Scientist: The target is the DUF899 domain-containing protein from Parenemella sanctibonifatiensis.

Target sequence: MSITSPVVDRSTWERAQADHLVHEKAHTRAGDALAAARRRLPLTAVDPVSLPGADGLTTLADIFEGRSQLLAYTFMWHQGRPTAEQCEGCTFSISQISEGTRAYLAERDTTFAVFSEGPWAEISAYRDFMGWSMPWYSTADAQDNPAVDGGGWLRSYVRHGDDVYLANQRRTP

Starting binder: GKFKFSIEEKKKVSKYFNELVDILIKKYDFSNEEGKKKIIEIFEEIKEQIDKEGDPIYSELFDWFMEFWKIILDIL

A model of the two together, with the target as the first chain:
Amino acid sequence: MSITSPVVDRSTWERAQADHLVHEKAHTRAGDALAAARRRLPLTAVDPVSLPGADGLTTLADIFEGRSQLLAYTFMWHQGRPTAEQCEGCTFSISQISEGTRAYLAERDTTFAVFSEGPWAEISAYRDFMGWSMPWYSTADAQDNPAVDGGGWLRSYVRHGDDVYLANQRRTP
Amino acid sequence: GKFKFSIEEKKKVSKYFNELVDILIKKYDFSNEEGKKKIIEIFEEIKEQIDKEGDPIYSELFDWFMEFWKIILDIL
């Protein structure tokens, strides 16, 4: 093993560490500012839509289950493929939304649901196989609505009566 | 694509993550920055242990776990 970096005295090393720390702190502050800015972004209205779920066709407003906020994960789906070929990253992402996490969200007037672009029969079978209890809804017939489409998004919505607004969306890893 | 985990392995990993999160939520208050920071510190300690075991698949998987959870903490 060879040393590929210069070797310097402690005081030179300390100055180099201090100089780099200035850049790290600036990066952190920029990240914090972006997070704060994201929370101040405006709302946009969502066109009405109904999605198949366990209780049949359900309006987006009713998916809130009477709460004022909805957090929905869009689960990428490969229609017609076996359960073993469905999105691993999506699976591990929503595995973090335990019953305890959902109870914590409910205390903050927030419902969690999974939206998936697969047909109801396929996505419900996967949920049942995995033993998950959170609500799932199919967006297979709603891919023309940009507020519920696709996969790999975590979206937050707010409701005023039957009017639904998209507040935020973030791409998941 | 390539199959990284069998469906039974996915189920076991999902159960592990679910249980880990439930333990942490019961122990720490997510409503303040101190609790959020403590949970991130615990995830980093778990990541270090996984990296010591040297399995790059589980190391990458836990990176995904941490990134998604940071998004959840930002929302909470």

Every structure and outcome here comes from a predictive model, with no measurement of binding.

What happens with F65Y in the binder's third helix and L76Y at its tail?

Colleague: Predicted binding is about the same, so the starting design remains the template, our running best. Tyr65 adds contact with target Phe92 but loses a backbone hydrogen bond to Gln96, while Tyr76 leaves target Tyr104 and Leu105 for Thr110. These trades may cancel.

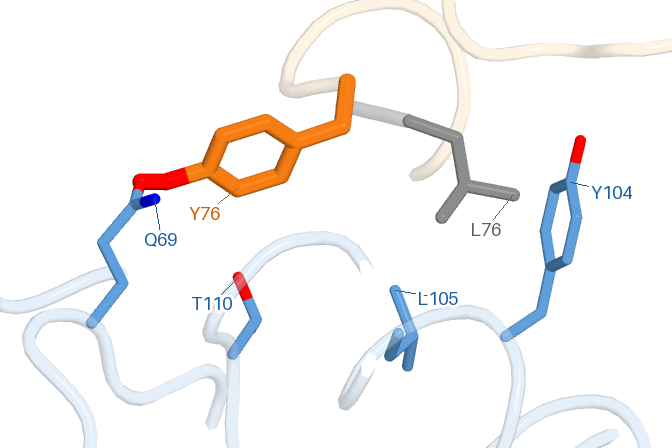
L76Y is shown with the old side chain gray, the new one orange, and target Gln69, Tyr104, Leu105 and Thr110 blue. Each close-up shows one of several predicted models, with close polar atoms joined by dashes; some don't hold up in repeat predictions, and the text doesn't count them.

Scientist: And F5L, in the opening loop?

Colleague: It ranks level with the template and isn't kept. Leucine gives up packing against target Glu88 but preserves the backbone hydrogen bond to it and the contact with Phe92, so the ring seems dispensable.

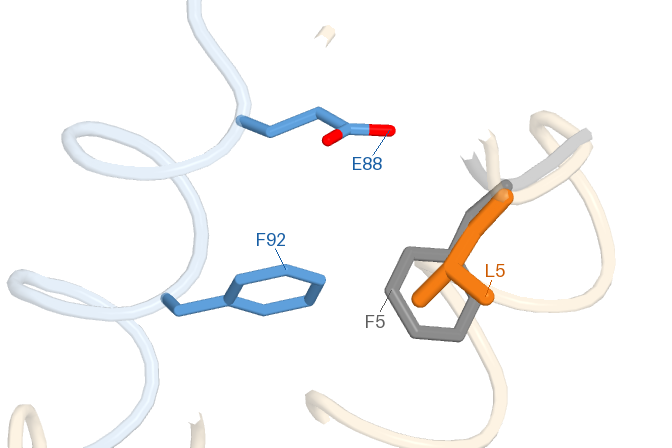
F5L appears beside target Glu88 and Phe92.

Scientist: What about I25L in the first helix, with D74E and I75V in the third?

Colleague: This design ranks better and becomes the template. Leu25 reaches target Tyr104 as well as Gly100 and Thr101. Glu74 keeps the salt bridge to target Arg170 but not Arg39, and the smaller Val75 retains target Leu71 but loses Leu154. The added hydrophobic contact may help, though no substitution is isolated.

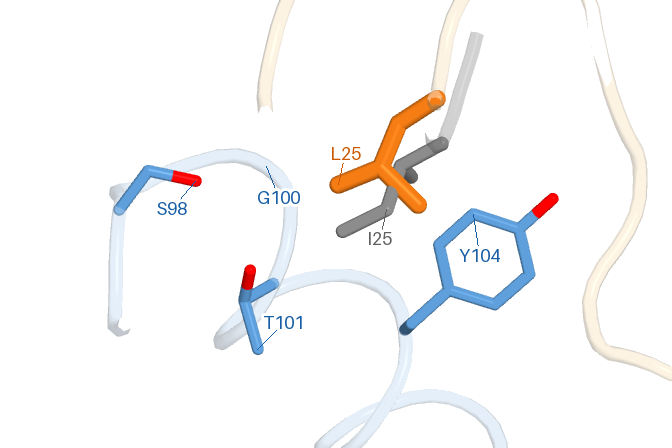
I25L is drawn with target Ser98, Gly100, Thr101 and Tyr104.

Scientist: How do F3H in the opening loop, F17R in the first helix and E67D in the third fare?

Colleague: They are disfavored by the calculation and dropped. Binder Phe3 and Phe17 both lie against target Phe92, and their polar replacements abandon it. The shorter Asp67 hardly reaches target Pro173. Lost nonpolar contact is a plausible cause.

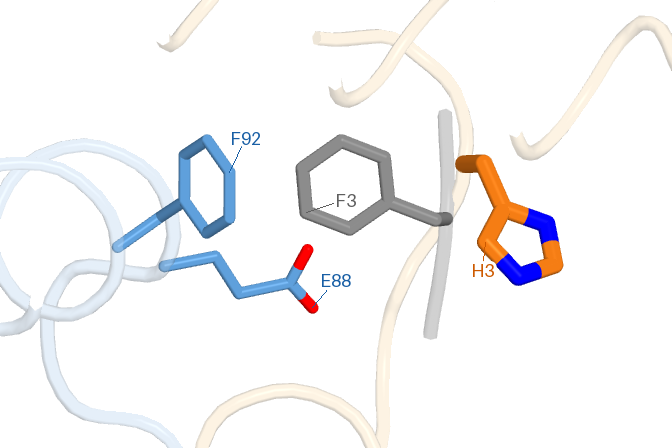
F3H is shown near target Glu88 and Phe92.

Scientist: What does I72L do in the third helix?

Colleague: It is computed to be neutral, so the template stands. Either isomer rests against target Ile97, presumably supplying similar hydrophobic bulk.

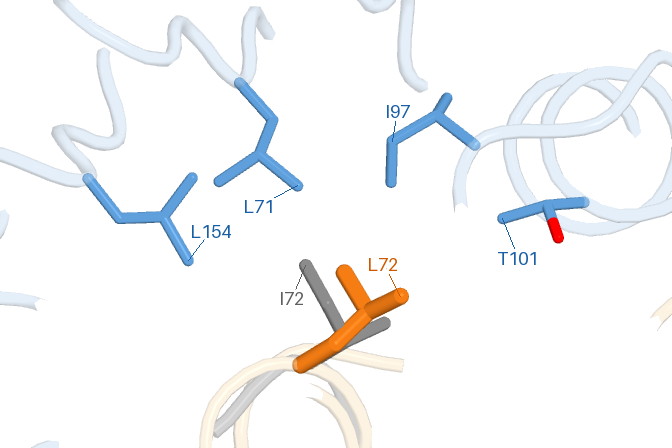
I72L appears with target Leu71, Ile97, Thr101 and Leu154.

Scientist: And F17P and V21L in the first helix, plus E74A?

Colleague: Predicted binding is weaker, and the template stays. Pro17 loses target Phe92 and Ser95, and proline may also distort the helix. Leu21 meets target Gln96 as valine does. Ala74 gains a backbone hydrogen bond to target Arg38 but cannot form the salt bridge with Arg170.

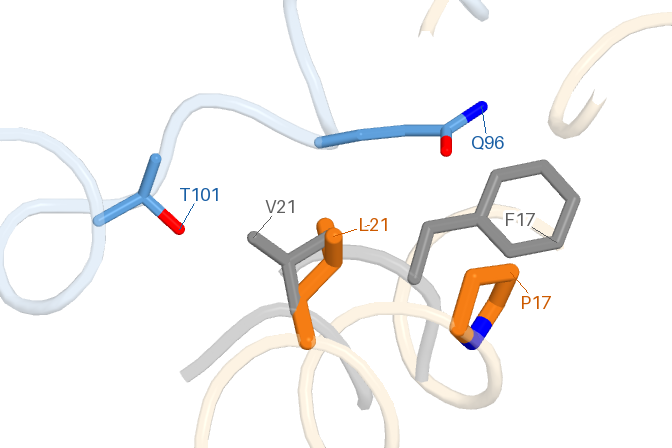
F17P and V21L are shown by target Gln96 and Thr101, with the old binder overlaid on the new pose.

Scientist: What about W64H, in the third helix?

Colleague: It is expected to enhance affinity greatly, giving a new template. Like tryptophan, histidine touches target Gly89 and Pro173, but it also meets Phe92 and hydrogen-bonds to Ser93 and the Gly89 backbone. A compact polar ring appears to satisfy these groups, at least in this template.

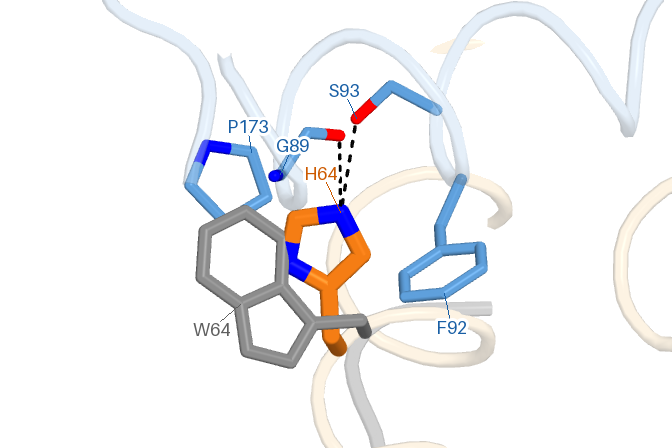
W64H sits among target Gly89, Phe92, Ser93 and Pro173.

Scientist: And F30I, in the loop after the first helix, with I57K in the third?

Colleague: The pair is favored by the calculation and carried forward. Ile30 holds target Tyr104 as phenylalanine does, through packing and a backbone hydrogen bond, while neither residue at binder position 57 steadily touches the target. Binder Leu25 and Asp29 gain contacts with that tyrosine, but the substituted residues' own contacts don't explain the result.

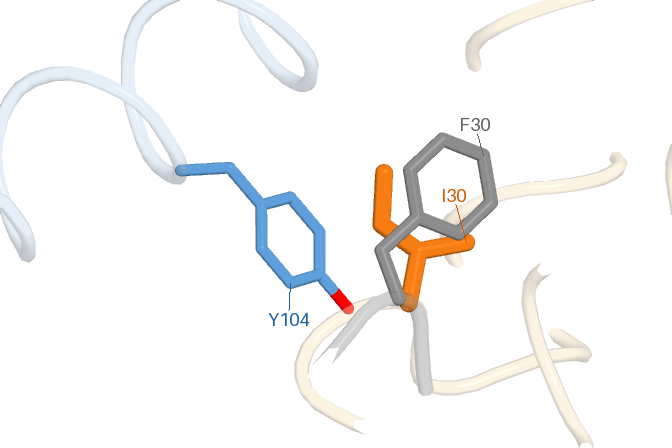
F30I is drawn beside target Tyr104.

Scientist: What comes of V21F and I30V, with L61Y in the third helix?

Colleague: That design ranks far worse and is discarded. Val30 loses the backbone hydrogen bond to target Tyr104. Phe21 only grazes the target, like the valine it replaces, and Tyr61 stays against target Phe92, which binder Phe17 now leaves. The larger rings may crowd their neighbors, though the contacts hardly explain so large a drop.

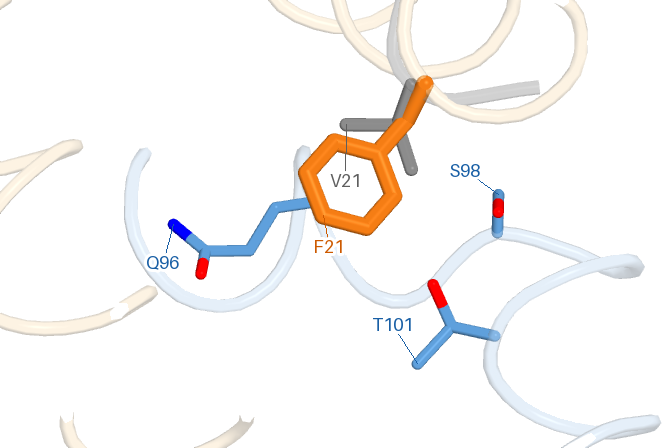
V21F appears with target Gln96, Ser98 and Thr101.

Scientist: How about K10M in the first helix, S31F in the following loop, and I72L again?

Colleague: Predicted binding is stronger, and all three enter the template. Met10 gives up hydrogen bonds to the backbone of target Ala84 and Gln86 but still lies against Glu88 and Phe92. Where serine scarcely reaches the target, Phe31 settles onto its Leu105, Arg108 and Thr110. Leu72 shifts from target Ile97 to Leu71 and Leu154. The ring's new packing is a tempting explanation, but it isn't tested alone.

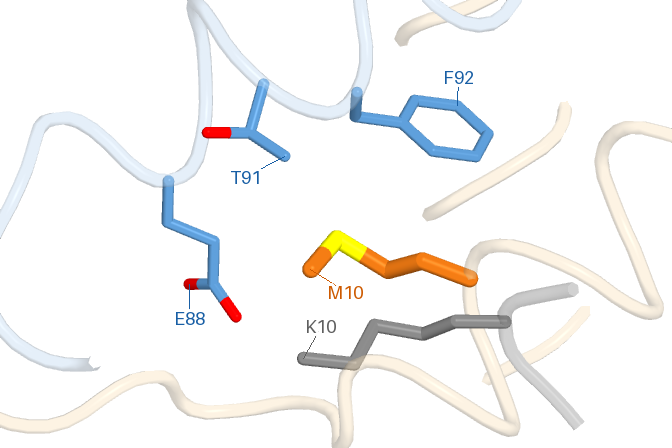
K10M is shown with target Glu88, Thr91 and Phe92, the old binder overlaid on the new pose.

Scientist: And D29G in that loop, with F68H and E74L in the third helix?

Colleague: They are expected to reduce affinity, so none is kept. Gly29 and Leu74 forfeit salt bridges to target Arg108 and Arg170, respectively. His68 hydrogen-bonds to target Ser93 but loses Ile97, Leu154 and Thr172, suggesting that this largely hydrophobic pocket suits phenylalanine better.

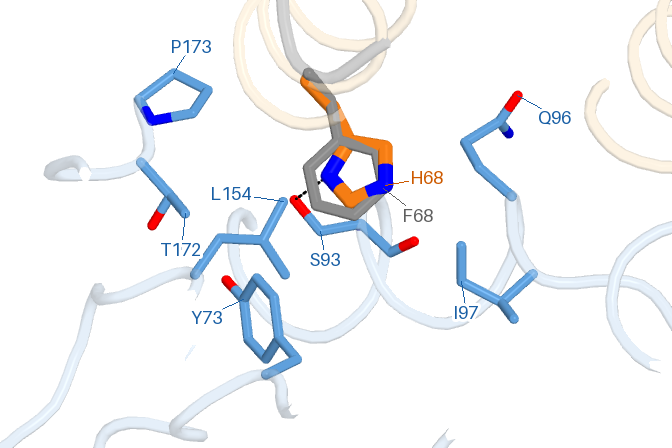
F68H is surrounded by target Tyr73, Ser93, Gln96, Ile97, Leu154, Thr172 and Pro173.

Scientist: What about F31I, with W69L and E74A in the third helix?

Colleague: The combination is computed to be strongly unfavorable, leaving the template unchanged. Ile31 keeps only target Arg108, Leu69 loses tryptophan's contact with target Thr101, and Ala74 again lacks the salt bridge. Both the smaller side chains and the missing charge could contribute.

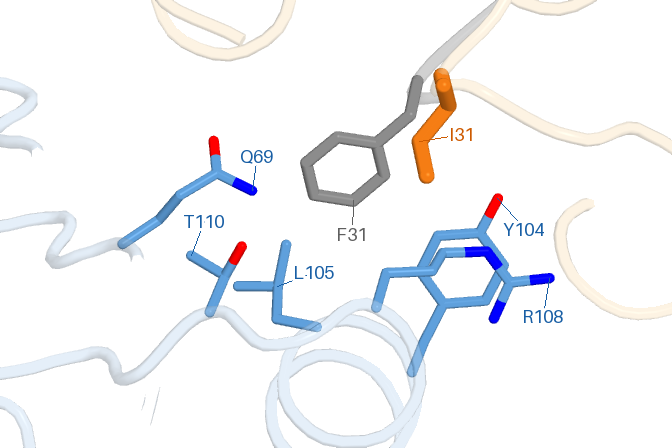
F31I appears with target Gln69, Tyr104, Leu105, Arg108 and Thr110.

Scientist: What if H64W, E74D and V75I restore those starting residues?

Colleague: Predicted binding is essentially unchanged, and the template stays. Trp64 loses histidine's hydrogen bonds, but Asp74 forms salt bridges with target Arg38 and Arg170, and Ile75 adds contact with target Leu154 and Arg155. These gains may offset the loss, or histidine may matter less in this template.

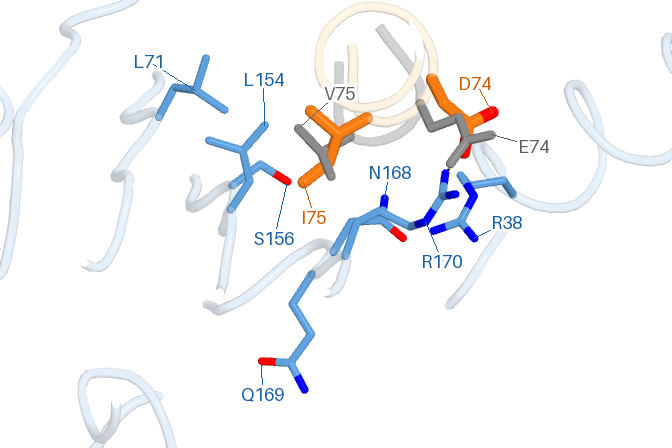
V75I and E74D are drawn with target Arg38, Leu71, Leu154, Ser156, Asn168, Gln169 and Arg170.

Scientist: And M10I alone?

Colleague: It ranks about equally and isn't adopted. The branched side chain loses target Glu88 but still covers Phe92, which may be enough.

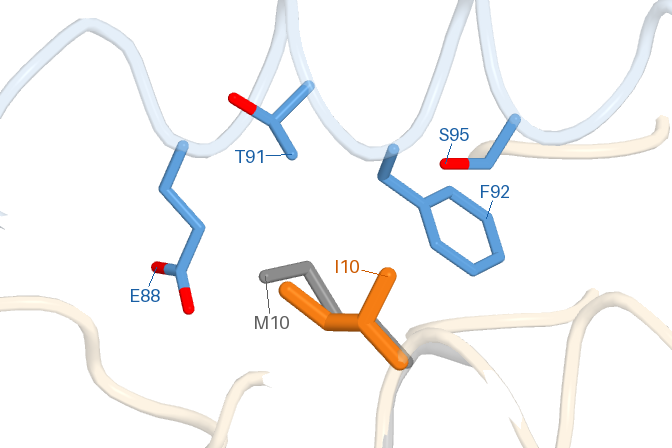
M10I sits near target Glu88, Thr91, Phe92 and Ser95.

Scientist: How does D29S with L72F compare?

Colleague: The calculation shows no real preference, so the template holds. Phe72 keeps target Leu71 and Leu154 and adds Ile97, Leu105 and Phe112, while Ser29 loses the salt bridge to target Arg108. Fuller hydrophobic packing may balance the lost charge pair.

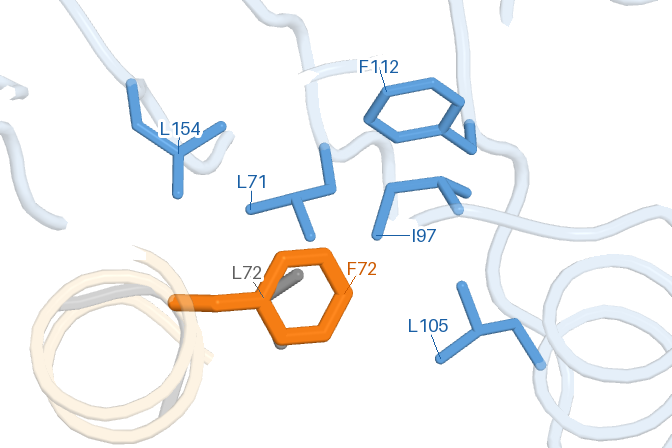
L72F is shown among target Leu71, Ile97, Leu105, Phe112 and Leu154.

Scientist: And K4N in the opening loop, with D29Q and E74D?

Colleague: This design ranks worse and is set aside. Binder positions 4 and 5 lose their backbone hydrogen bonds to target Glu88. Gln29 trades its salt bridge for hydrogen bonds to target Tyr104 and Arg108. Asp74 pairs with target Arg38 and Arg170, so the loop changes seem the likelier cause.

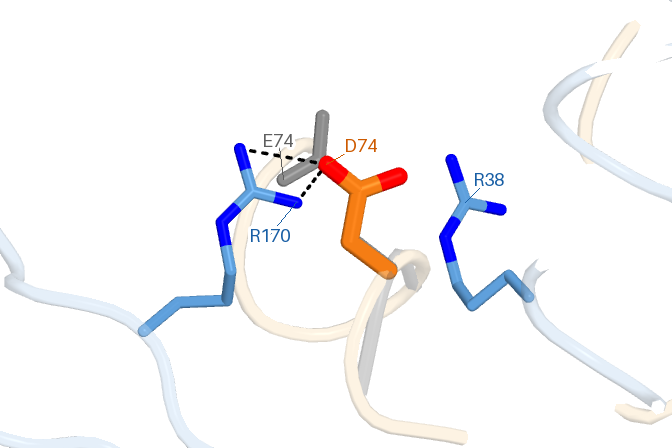
E74D appears beside target Arg38 and Arg170.

Scientist: Which design is best overall?

Colleague: The template carrying K10M, I25L, F30I, S31F, I57K, W64H, I72L, D74E and I75V. Its predicted binding is far stronger than the starting design's, and its interface is modelled confidently.

Its sequence: GKFKFSIEEMKKVSKYFNELVDILLKKYDIFNEEGKKKIIEIFEEIKEQIDKEGDPKYSELFDHFMEFWKILLEVL

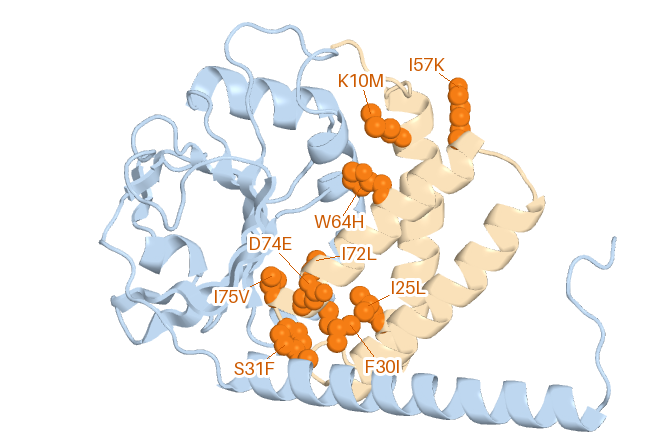
The final complex has the target pale blue and the binder pale orange, with side chains that differ from the start as orange spheres.

Scientist: So what does this target want from a binder?

Colleague: The predictions favor nonpolar cover for target Phe92, from binder Phe17 and methionine or isoleucine at position 10. Nearby, binder His64 hydrogen-bonds to target Gly89 and Ser93. It gives the only gain traced to a single substitution, although tryptophan is tolerated alongside Asp74 and Ile75.

They also favor binder Leu25 and Ile30 against target Tyr104, aromatic residues at binder positions 31, 68 and 69, and hydrophobic ones at 72 and 75. Acidic side chains at binder positions 29 and 74 complement target Arg108 and Arg170.

Disfavored designs put arginine or proline at binder position 17, enlarge 21, replace those aromatics, remove the charge at 74, or loosen the opening loop's hold on target Glu88. Those changes all come in combinations, so each is a likely risk rather than an established cause.